Designing a nanobody against a bacterial DUF7718 domain-containing protein

Target, a DUF7718 domain-containing protein: MRTVEFRRLLDDENALRVRFGLESGQVVEFVVQLECIFENRWVAVIRYDTAHGFAHCDRLHPYEPTLKTRIETRNYNEALTVALNDLGTHWQDYRNRYERWLNQR

Starting nanobody, numbered sequentially along the chain: EVQLVESGGGLVQTGDSLRLSCAASGSGFELMTIAWFRQAPGKQRELVARVLLGNDASYADFAKVRFTISRDTAKQTVYLQMSSLRPEDTAVYYCAVLDFGKLYWGQGTQVTVSS

This is the structural model for those sequences.
Amino acid sequence: MRTVEFRRLLDDENALRVRFGLESGQVVEFVVQLECIFENRWVAVIRYDTAHGFAHCDRLHPYEPTLKTRIETRNYNEALTVALNDLGTHWQDYRNRYERWLNQR
Amino acid sequence: EVQLVESGGGLVQTGDSLRLSCAASGSGFELMTIAWFRQAPGKQRELVARVLLGNDASYADFAKVRFTISRDTAKQTVYLQMSSLRPEDTAVYYCAVLDFGKLYWGQGTQVTVSS
Repeated sequence: MRTVEFRRLLDDENALRVRFGLESGQVVEFVVQLECIFENRWVAVIRYDTAHGFAHCDRLHPYEPTLKTRIETRNYNEALTVALNDLGTHWQDYRNRYERWLNQR
Repeated sequence: EVQLVESGGGLVQTGDSLRLSCAASGSGFELMTIAWFRQAPGKQRELVARVLLGNDASYADFAKVRFTISRDTAKQTVYLQMSSLRPEDTAVYYCAVLDFGKLYWGQGTQVTVSS
């Protein structure tokens, strides 16, 4: 298995952390995580991963349990592609949503 | 930033083969979704084929039999091999790259298939 891992800055306060493993051109595992700065700390906001043997999206919340949603695709290559495009396109919405939650009592 | 350079278009006859190339610059080539689209005169741009990371490919119905998309990571290039070309394949062919949710387009290369 060949592993690729890196972090891509979206701007000064927001980044995607990406890790994936390949075997014979097939994705066998991955993590794609949106991380955002709140109060001078990097905080995980939303994550796609394969930790439990299937692809899922974890909606992270500062005060409530994580909401896990299964991602249905033909294979992990497609699931990773979905994850990268979703977070690359919509990260501002996800950051803004998390920030609203942080500011609720 | 991703930059795309297309090549390989031209004038060919019905039944000929042609290989289009799309050279992509930028880090993370392996993560890029790279696709070929075409636009015939008076028609909307349509997907021909795409390749995901890990060389997992998919095709429009009209392309499934006659066209093959492939990726060469060492050359950072994606190819569209077209065989058994027909006049209805005449179009401008565009390379497109989806990289972290951002879409980049090439300038296009003309393919003309004569009777």

All structures and changes in binding described here come from computation, not measurement.

1. What happens when G28Y in CDR1 is combined with S58T in CDR2? Prediction: the modelled interaction gets much stronger. Neither original residue keeps a steady contact with the target. Tyr28 now rests against target Phe6, on a strand, while Thr58 only grazes target Arg74. Aromatic packing is the likelier source of the gain, but this variant cannot separate the two changes. Both enter the running best.

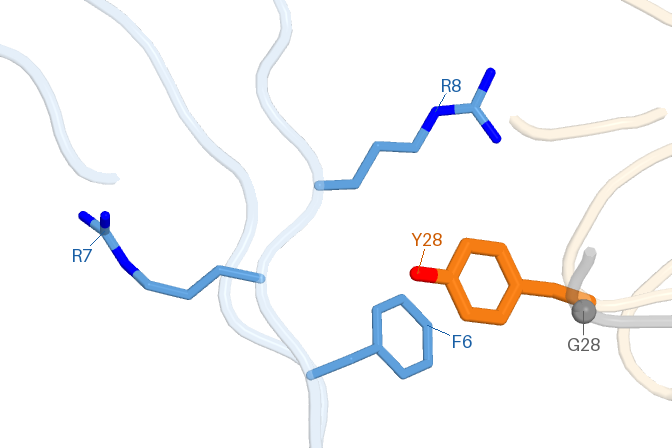
G28Y near target Phe6, Arg7 and Arg8, with the old side chain gray, the new one orange and target residues blue. The close-ups each come from a single predicted structure, whose polar contacts are dashed; the discussion ignores those that don't recur across predictions.

2. What does G101A do in CDR3? Prediction: the calculation strongly disfavors it. The backbone of binder Gly101 hydrogen-bonds to Asn85 and Thr89 on the target helix, whereas the alanine variant has no reliable modelled pose. Even a methyl group may crowd this close approach or restrict the loop's shape. Glycine stays.

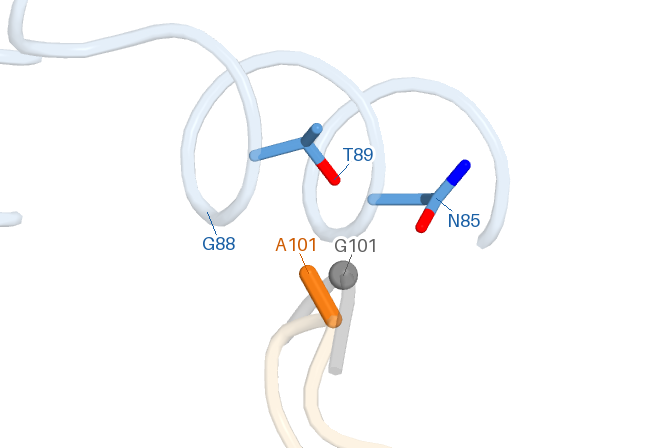
G101A with target Asn85, Gly88 and Thr89.

3. How does L53Y fare in CDR2? Prediction: it underperforms badly in silico. Binder Leu53 lies against target Phe20 and makes a backbone hydrogen bond to target Asn77. With tyrosine, the binder cannot be placed with confidence. The ring may be too large for this space between strand and helix, and the change is dropped.

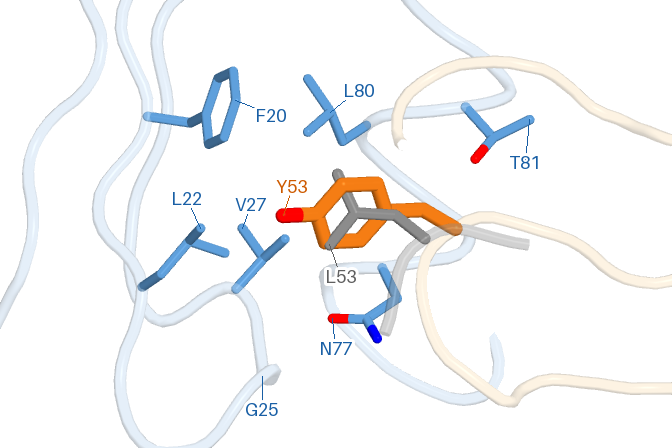
L53Y with nearby target residues, including Phe20, Asn77 and Leu80.

4. What about L53V at the same position? Prediction: the modelled interface improves greatly. Val53 gives up leucine's contact with target Phe20 but packs against Leu80 and Thr81, and its backbone bonds to Thr81 as well as Asn77. Elsewhere, binder Tyr28 reaches target Val4, Glu30 reaches target Leu22, and Asn55 forms a backbone hydrogen bond with target Gly25, although Gly101 loses its bond to Thr89. The shorter, branched side chain seems to let CDR2 settle closer. Val53 joins the running best.

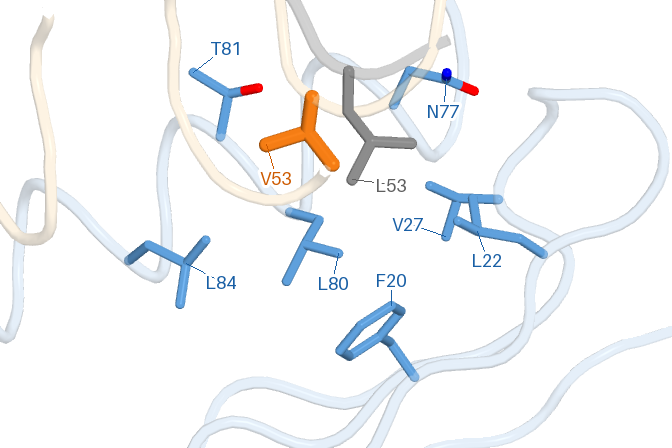
L53V with nearby target residues, including Phe20, Asn77, Leu80 and Thr81.

5. What is the effect of Y28L in CDR1? Prediction: the modelled interaction gets much weaker. Tyr28 covers target Val4 and Phe6, while leucine reaches only Phe6. Binder Glu30 also leaves target Leu22, and Asn55 loses its hold on target Gly25. Hydrophobicity alone appears insufficient without the ring's breadth, so tyrosine stays.

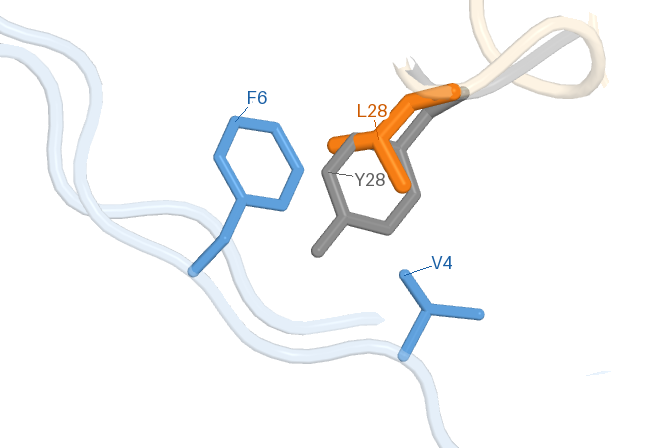
Y28L with target Val4 and Phe6.

6. How does G54L affect CDR2? Prediction: the variant underperforms the running best in silico. Binder Gly54 only brushes target Gly25 and Asn77. Leucine packs against target Leu22, and some contacts with the helix appear elsewhere. However, binder Glu30 loses Leu22 and its salt bridge to target Arg2, and Tyr28 loses Val4. The new packing seems to come at CDR1's expense, and it is not kept.

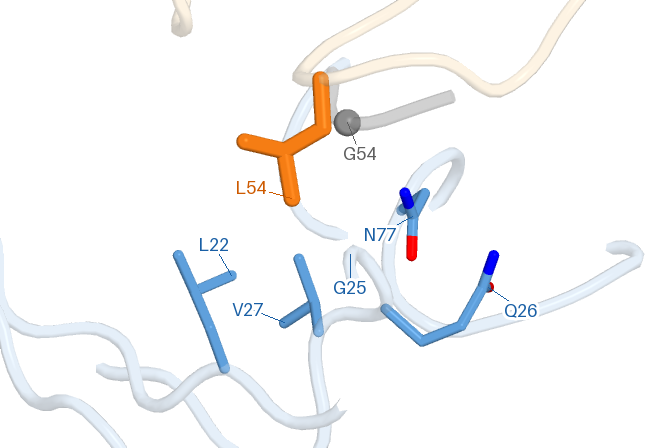
G54L with nearby target residues, including Leu22, Gly25 and Asn77.

7. What does a smaller side chain do there, in G54S? Prediction: it is heavily disfavored by the calculation. Glycine sits lightly beside target Gly25 and Asn77, but the serine variant yields no trustworthy pose. Since serine fares worse than leucine, bulk alone is not the explanation. The turn may need a backbone shape that glycine adopts most easily. Gly54 remains.

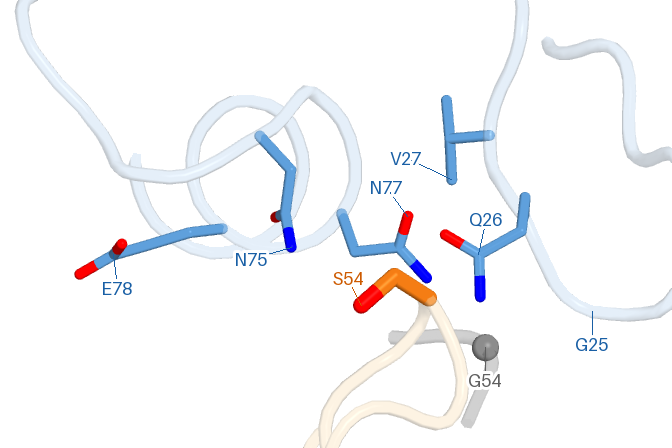
G54S, laid onto the earlier design's pose, with target residues including Gly25 and Asn77.

8. What follows from T33Y in CDR1? Prediction: the modelled interface deteriorates. Binder Thr33 scarcely meets target Thr81 and Asn85. Tyrosine packs against Thr81, and binder Gly101 regains its bond to target Thr89. These added contacts do not explain the decline, and threonine is retained.

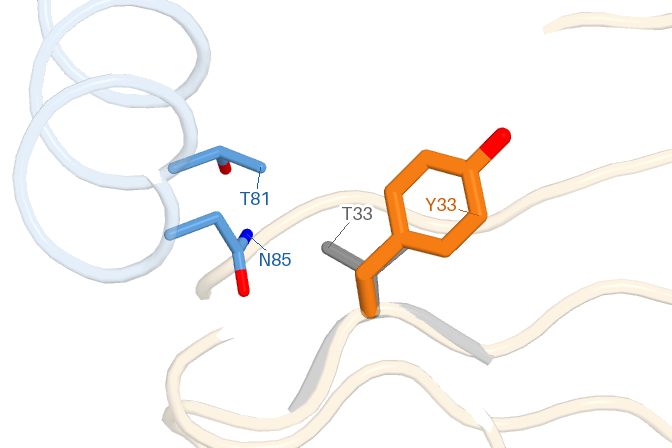
T33Y with target Thr81 and Asn85.

9. How do G54L in CDR2 and L98N in CDR3 behave together? Prediction: the modelled interaction weakens sharply. Leu54 again packs against target Leu22, while binder Tyr28, Glu30 and Asn55 lose contacts with Val4, Leu22 and Gly25, respectively. Binder Leu98 lies against target Asn85, which Asn98 hardly reaches. G54L alone costs less, suggesting that the shorter, polar residue at 98 adds to the penalty. Neither change is kept.

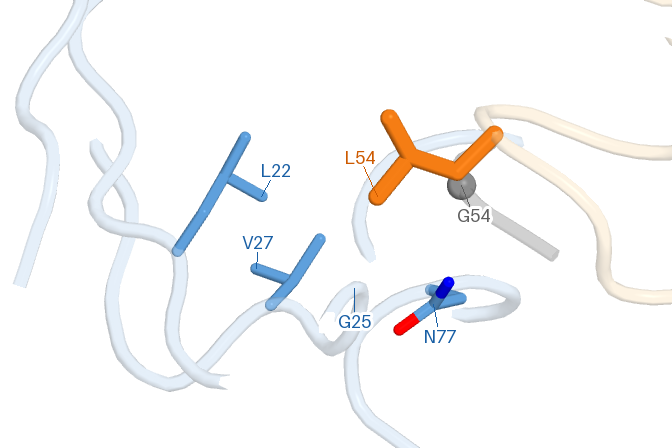
G54L with target Leu22, Gly25, Val27 and Asn77.

10. What does V53T do in CDR2? Prediction: the modelled interaction is essentially unchanged. Threonine has nearly valine's shape and preserves its backbone bonds to target Asn77 and Thr81 and its packing against Leu80 and Thr81. Its hydroxyl adds hydrogen bonds to Thr81 and the Asn77 backbone, perhaps just repaying the cost of shedding water. Shape seems to matter more than polarity here. The running best keeps valine.

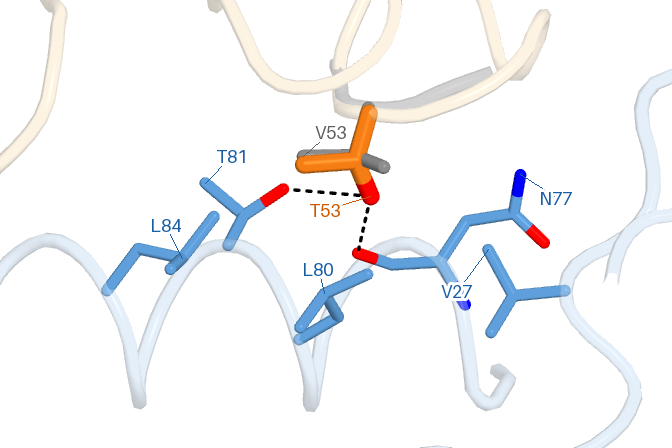
V53T with nearby target residues, including Asn77, Leu80 and Thr81.

11. How does D56Y fare in CDR2? Prediction: it outperforms the running best in silico. Binder Asp56 forms a salt bridge with target Arg74, hydrogen-bonds to Asn75 and packs against Asn77. Tyr56 instead hydrogen-bonds to Arg74 and lies across both asparagines. Covering this polar loop and helix edge with a ring may be worth more than a salt bridge that competes with water. Tyr56 is carried forward.

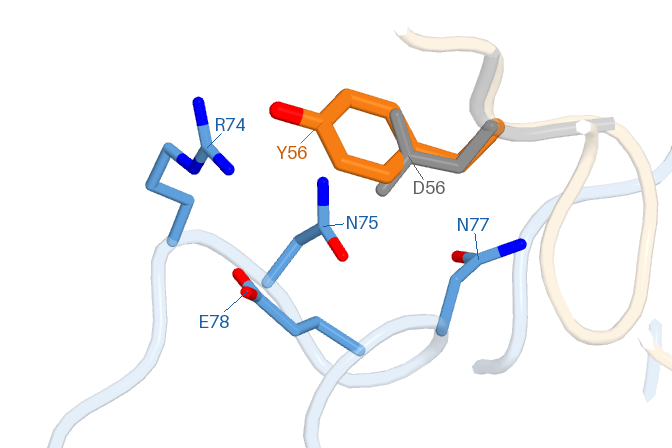
D56Y with target Arg74, Asn75, Asn77 and Glu78.

12. What happens with F100L in CDR3? Prediction: the modelled interaction gets weaker. Binder Phe100 nestles among target Phe6, Arg8, Leu16, Val18 and Leu84. Leucine picks up Gly88 but no longer reaches Phe6 or Val18. Some contacts appear elsewhere, while binder Ser27 loses its hydrogen bond to target Arg8 and Val53 loses Thr81. The ring probably fills this largely hydrophobic pocket better, and it stays.

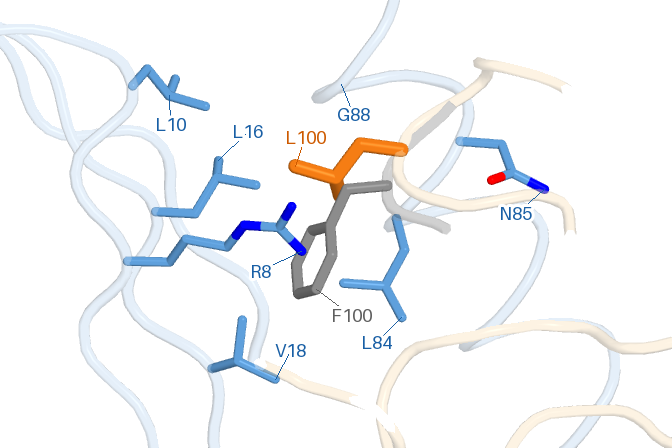
F100L with nearby target residues, including Arg8, Leu16, Val18 and Leu84.

13. What is the result of G54H in CDR2? Prediction: the modelled interface deteriorates markedly. Histidine packs against target Leu22 and Gly25, more contact than glycine makes. Yet binder Asn55 loses its backbone bond and packing with Gly25, and Ser27 loses its bond to target Arg8. As with leucine and serine, a side chain here seems to disturb the turn. Glycine is kept.

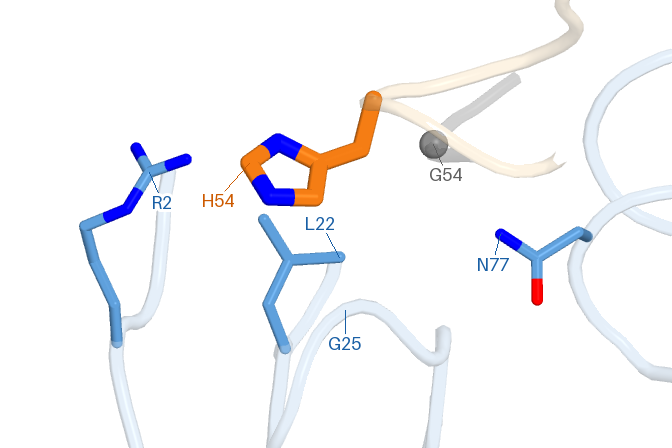
G54H with target Arg2, Leu22, Gly25 and Asn77.

14. How does Y28T fare in CDR1? Prediction: it is strongly disfavored by the calculation. Where tyrosine spans target Val4 and Phe6, threonine makes only glancing contact with Phe6. Together with Y28L, this suggests that the strand surface rewards a broad aromatic side chain. Tyr28 remains.

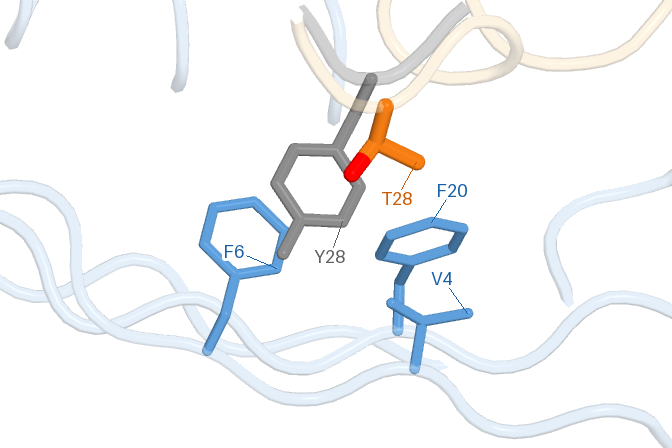
Y28T with target Val4, Phe6 and Phe20.

15. What does N55F do in CDR2? Prediction: it underperforms in silico. Both asparagine and phenylalanine pack against target Gly25 and bond to it backbone to backbone, so the contacts leave the decline unexplained. The ring may add exposed hydrophobic surface without finding a new partner. Asn55 stays.

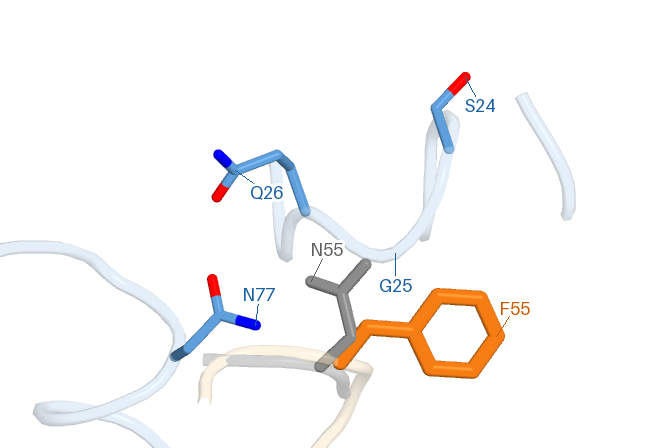
N55F with target Ser24, Gly25, Gln26 and Asn77.

16. What is the effect of L98Y in CDR3? Prediction: the modelled interaction weakens. Leucine packs against target Asn85, whereas the larger tyrosine only skims it. Binder Gly101 also loses its backbone bond to Asn85, and Ser27 its bond to target Arg8. Like asparagine, tyrosine seems to fit against the helix less well than leucine, which is retained.

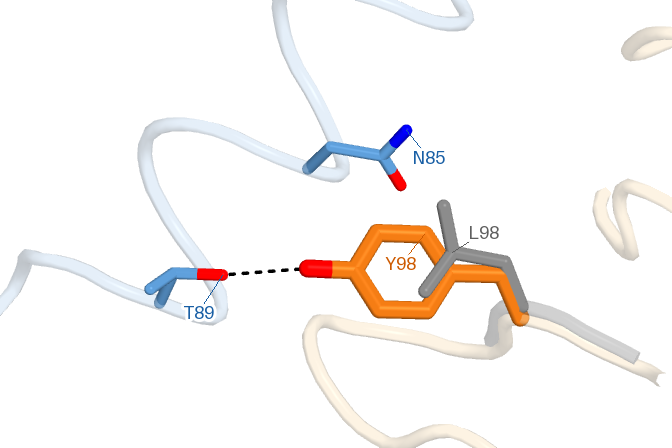
L98Y with target Asn85 and Thr89.

17. What happens with L52H in CDR2? Prediction: the modelled interface deteriorates greatly. Histidine packs against target Glu78, as leucine does. Binder Gly101 regains its bond to target Thr89, while Ser27 loses its bond to Arg8. These small shifts do not account for so large a drop, though partly burying a polar ring may be costly. Leu52 is kept.

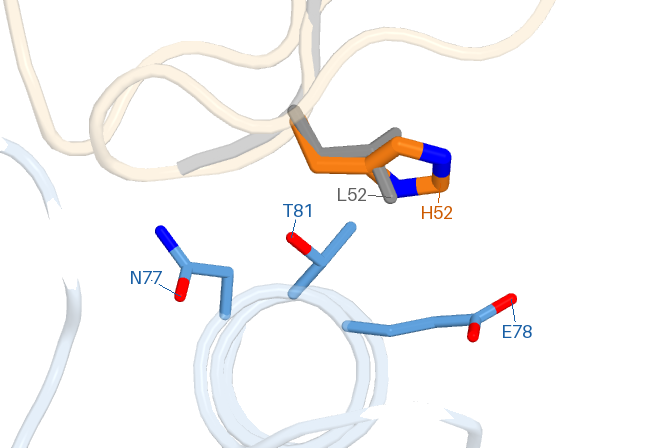
L52H with target Asn77, Glu78 and Thr81.

The best design overall is variant 11, which carries G28Y, L53V, D56Y and S58T. It far outperforms the starting nanobody in silico, and its interface is modelled with confidence.

Final sequence: EVQLVESGGGLVQTGDSLRLSCAASGSYFELMTIAWFRQAPGKQRELVARVLVGNYATYADFAKVRFTISRDTAKQTVYLQMSSLRPEDTAVYYCAVLDFGKLYWGQGTQVTVSS

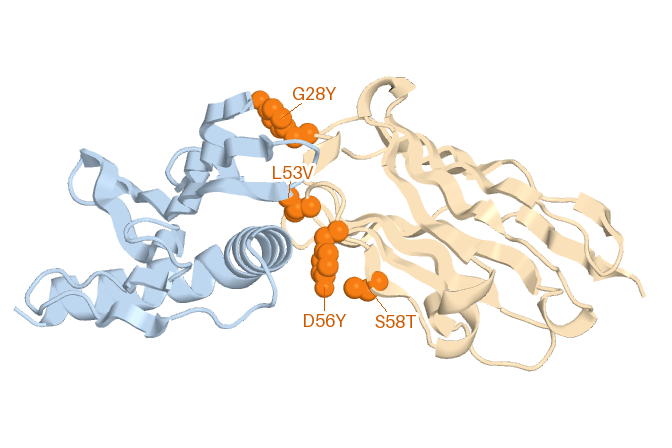
The whole final complex, with the target pale blue, the binder pale orange and side chains that differ from the start as orange spheres.

On this target's strands, the predictions favor aromatic side chains: binder Tyr28 over Val4 and Phe6, and Phe100 in the pocket between the strands and Leu84. Around them, binder Leu31 packs against target Phe6, Phe20 and Leu84, Glu30 and Asp99 form salt bridges with Arg2 and Arg8, and Ser27 hydrogen-bonds to Arg8. These supporting residues are never varied, so their individual worth is unknown.

Along the target helix, the predictions favor a small, branched valine or threonine at binder position 53, with its backbone bonded to Asn77 and Thr81. They also favor leucines at 52 and 98, against target Glu78 and Asn85. By the target's loops, they prefer tyrosine at 56, against Arg74 and Asn75, and asparagine at 55, beside Gly25.

The calculations argue against replacing binder Gly54 or Gly101, shrinking the rings at 28 or 100, shortening Leu98 to asparagine, or adding rings at 33, 52, 53, 55 or 98. They favor side chains that fit while preserving close backbone contacts, since extra contacts alone often fail to improve the modelled interface.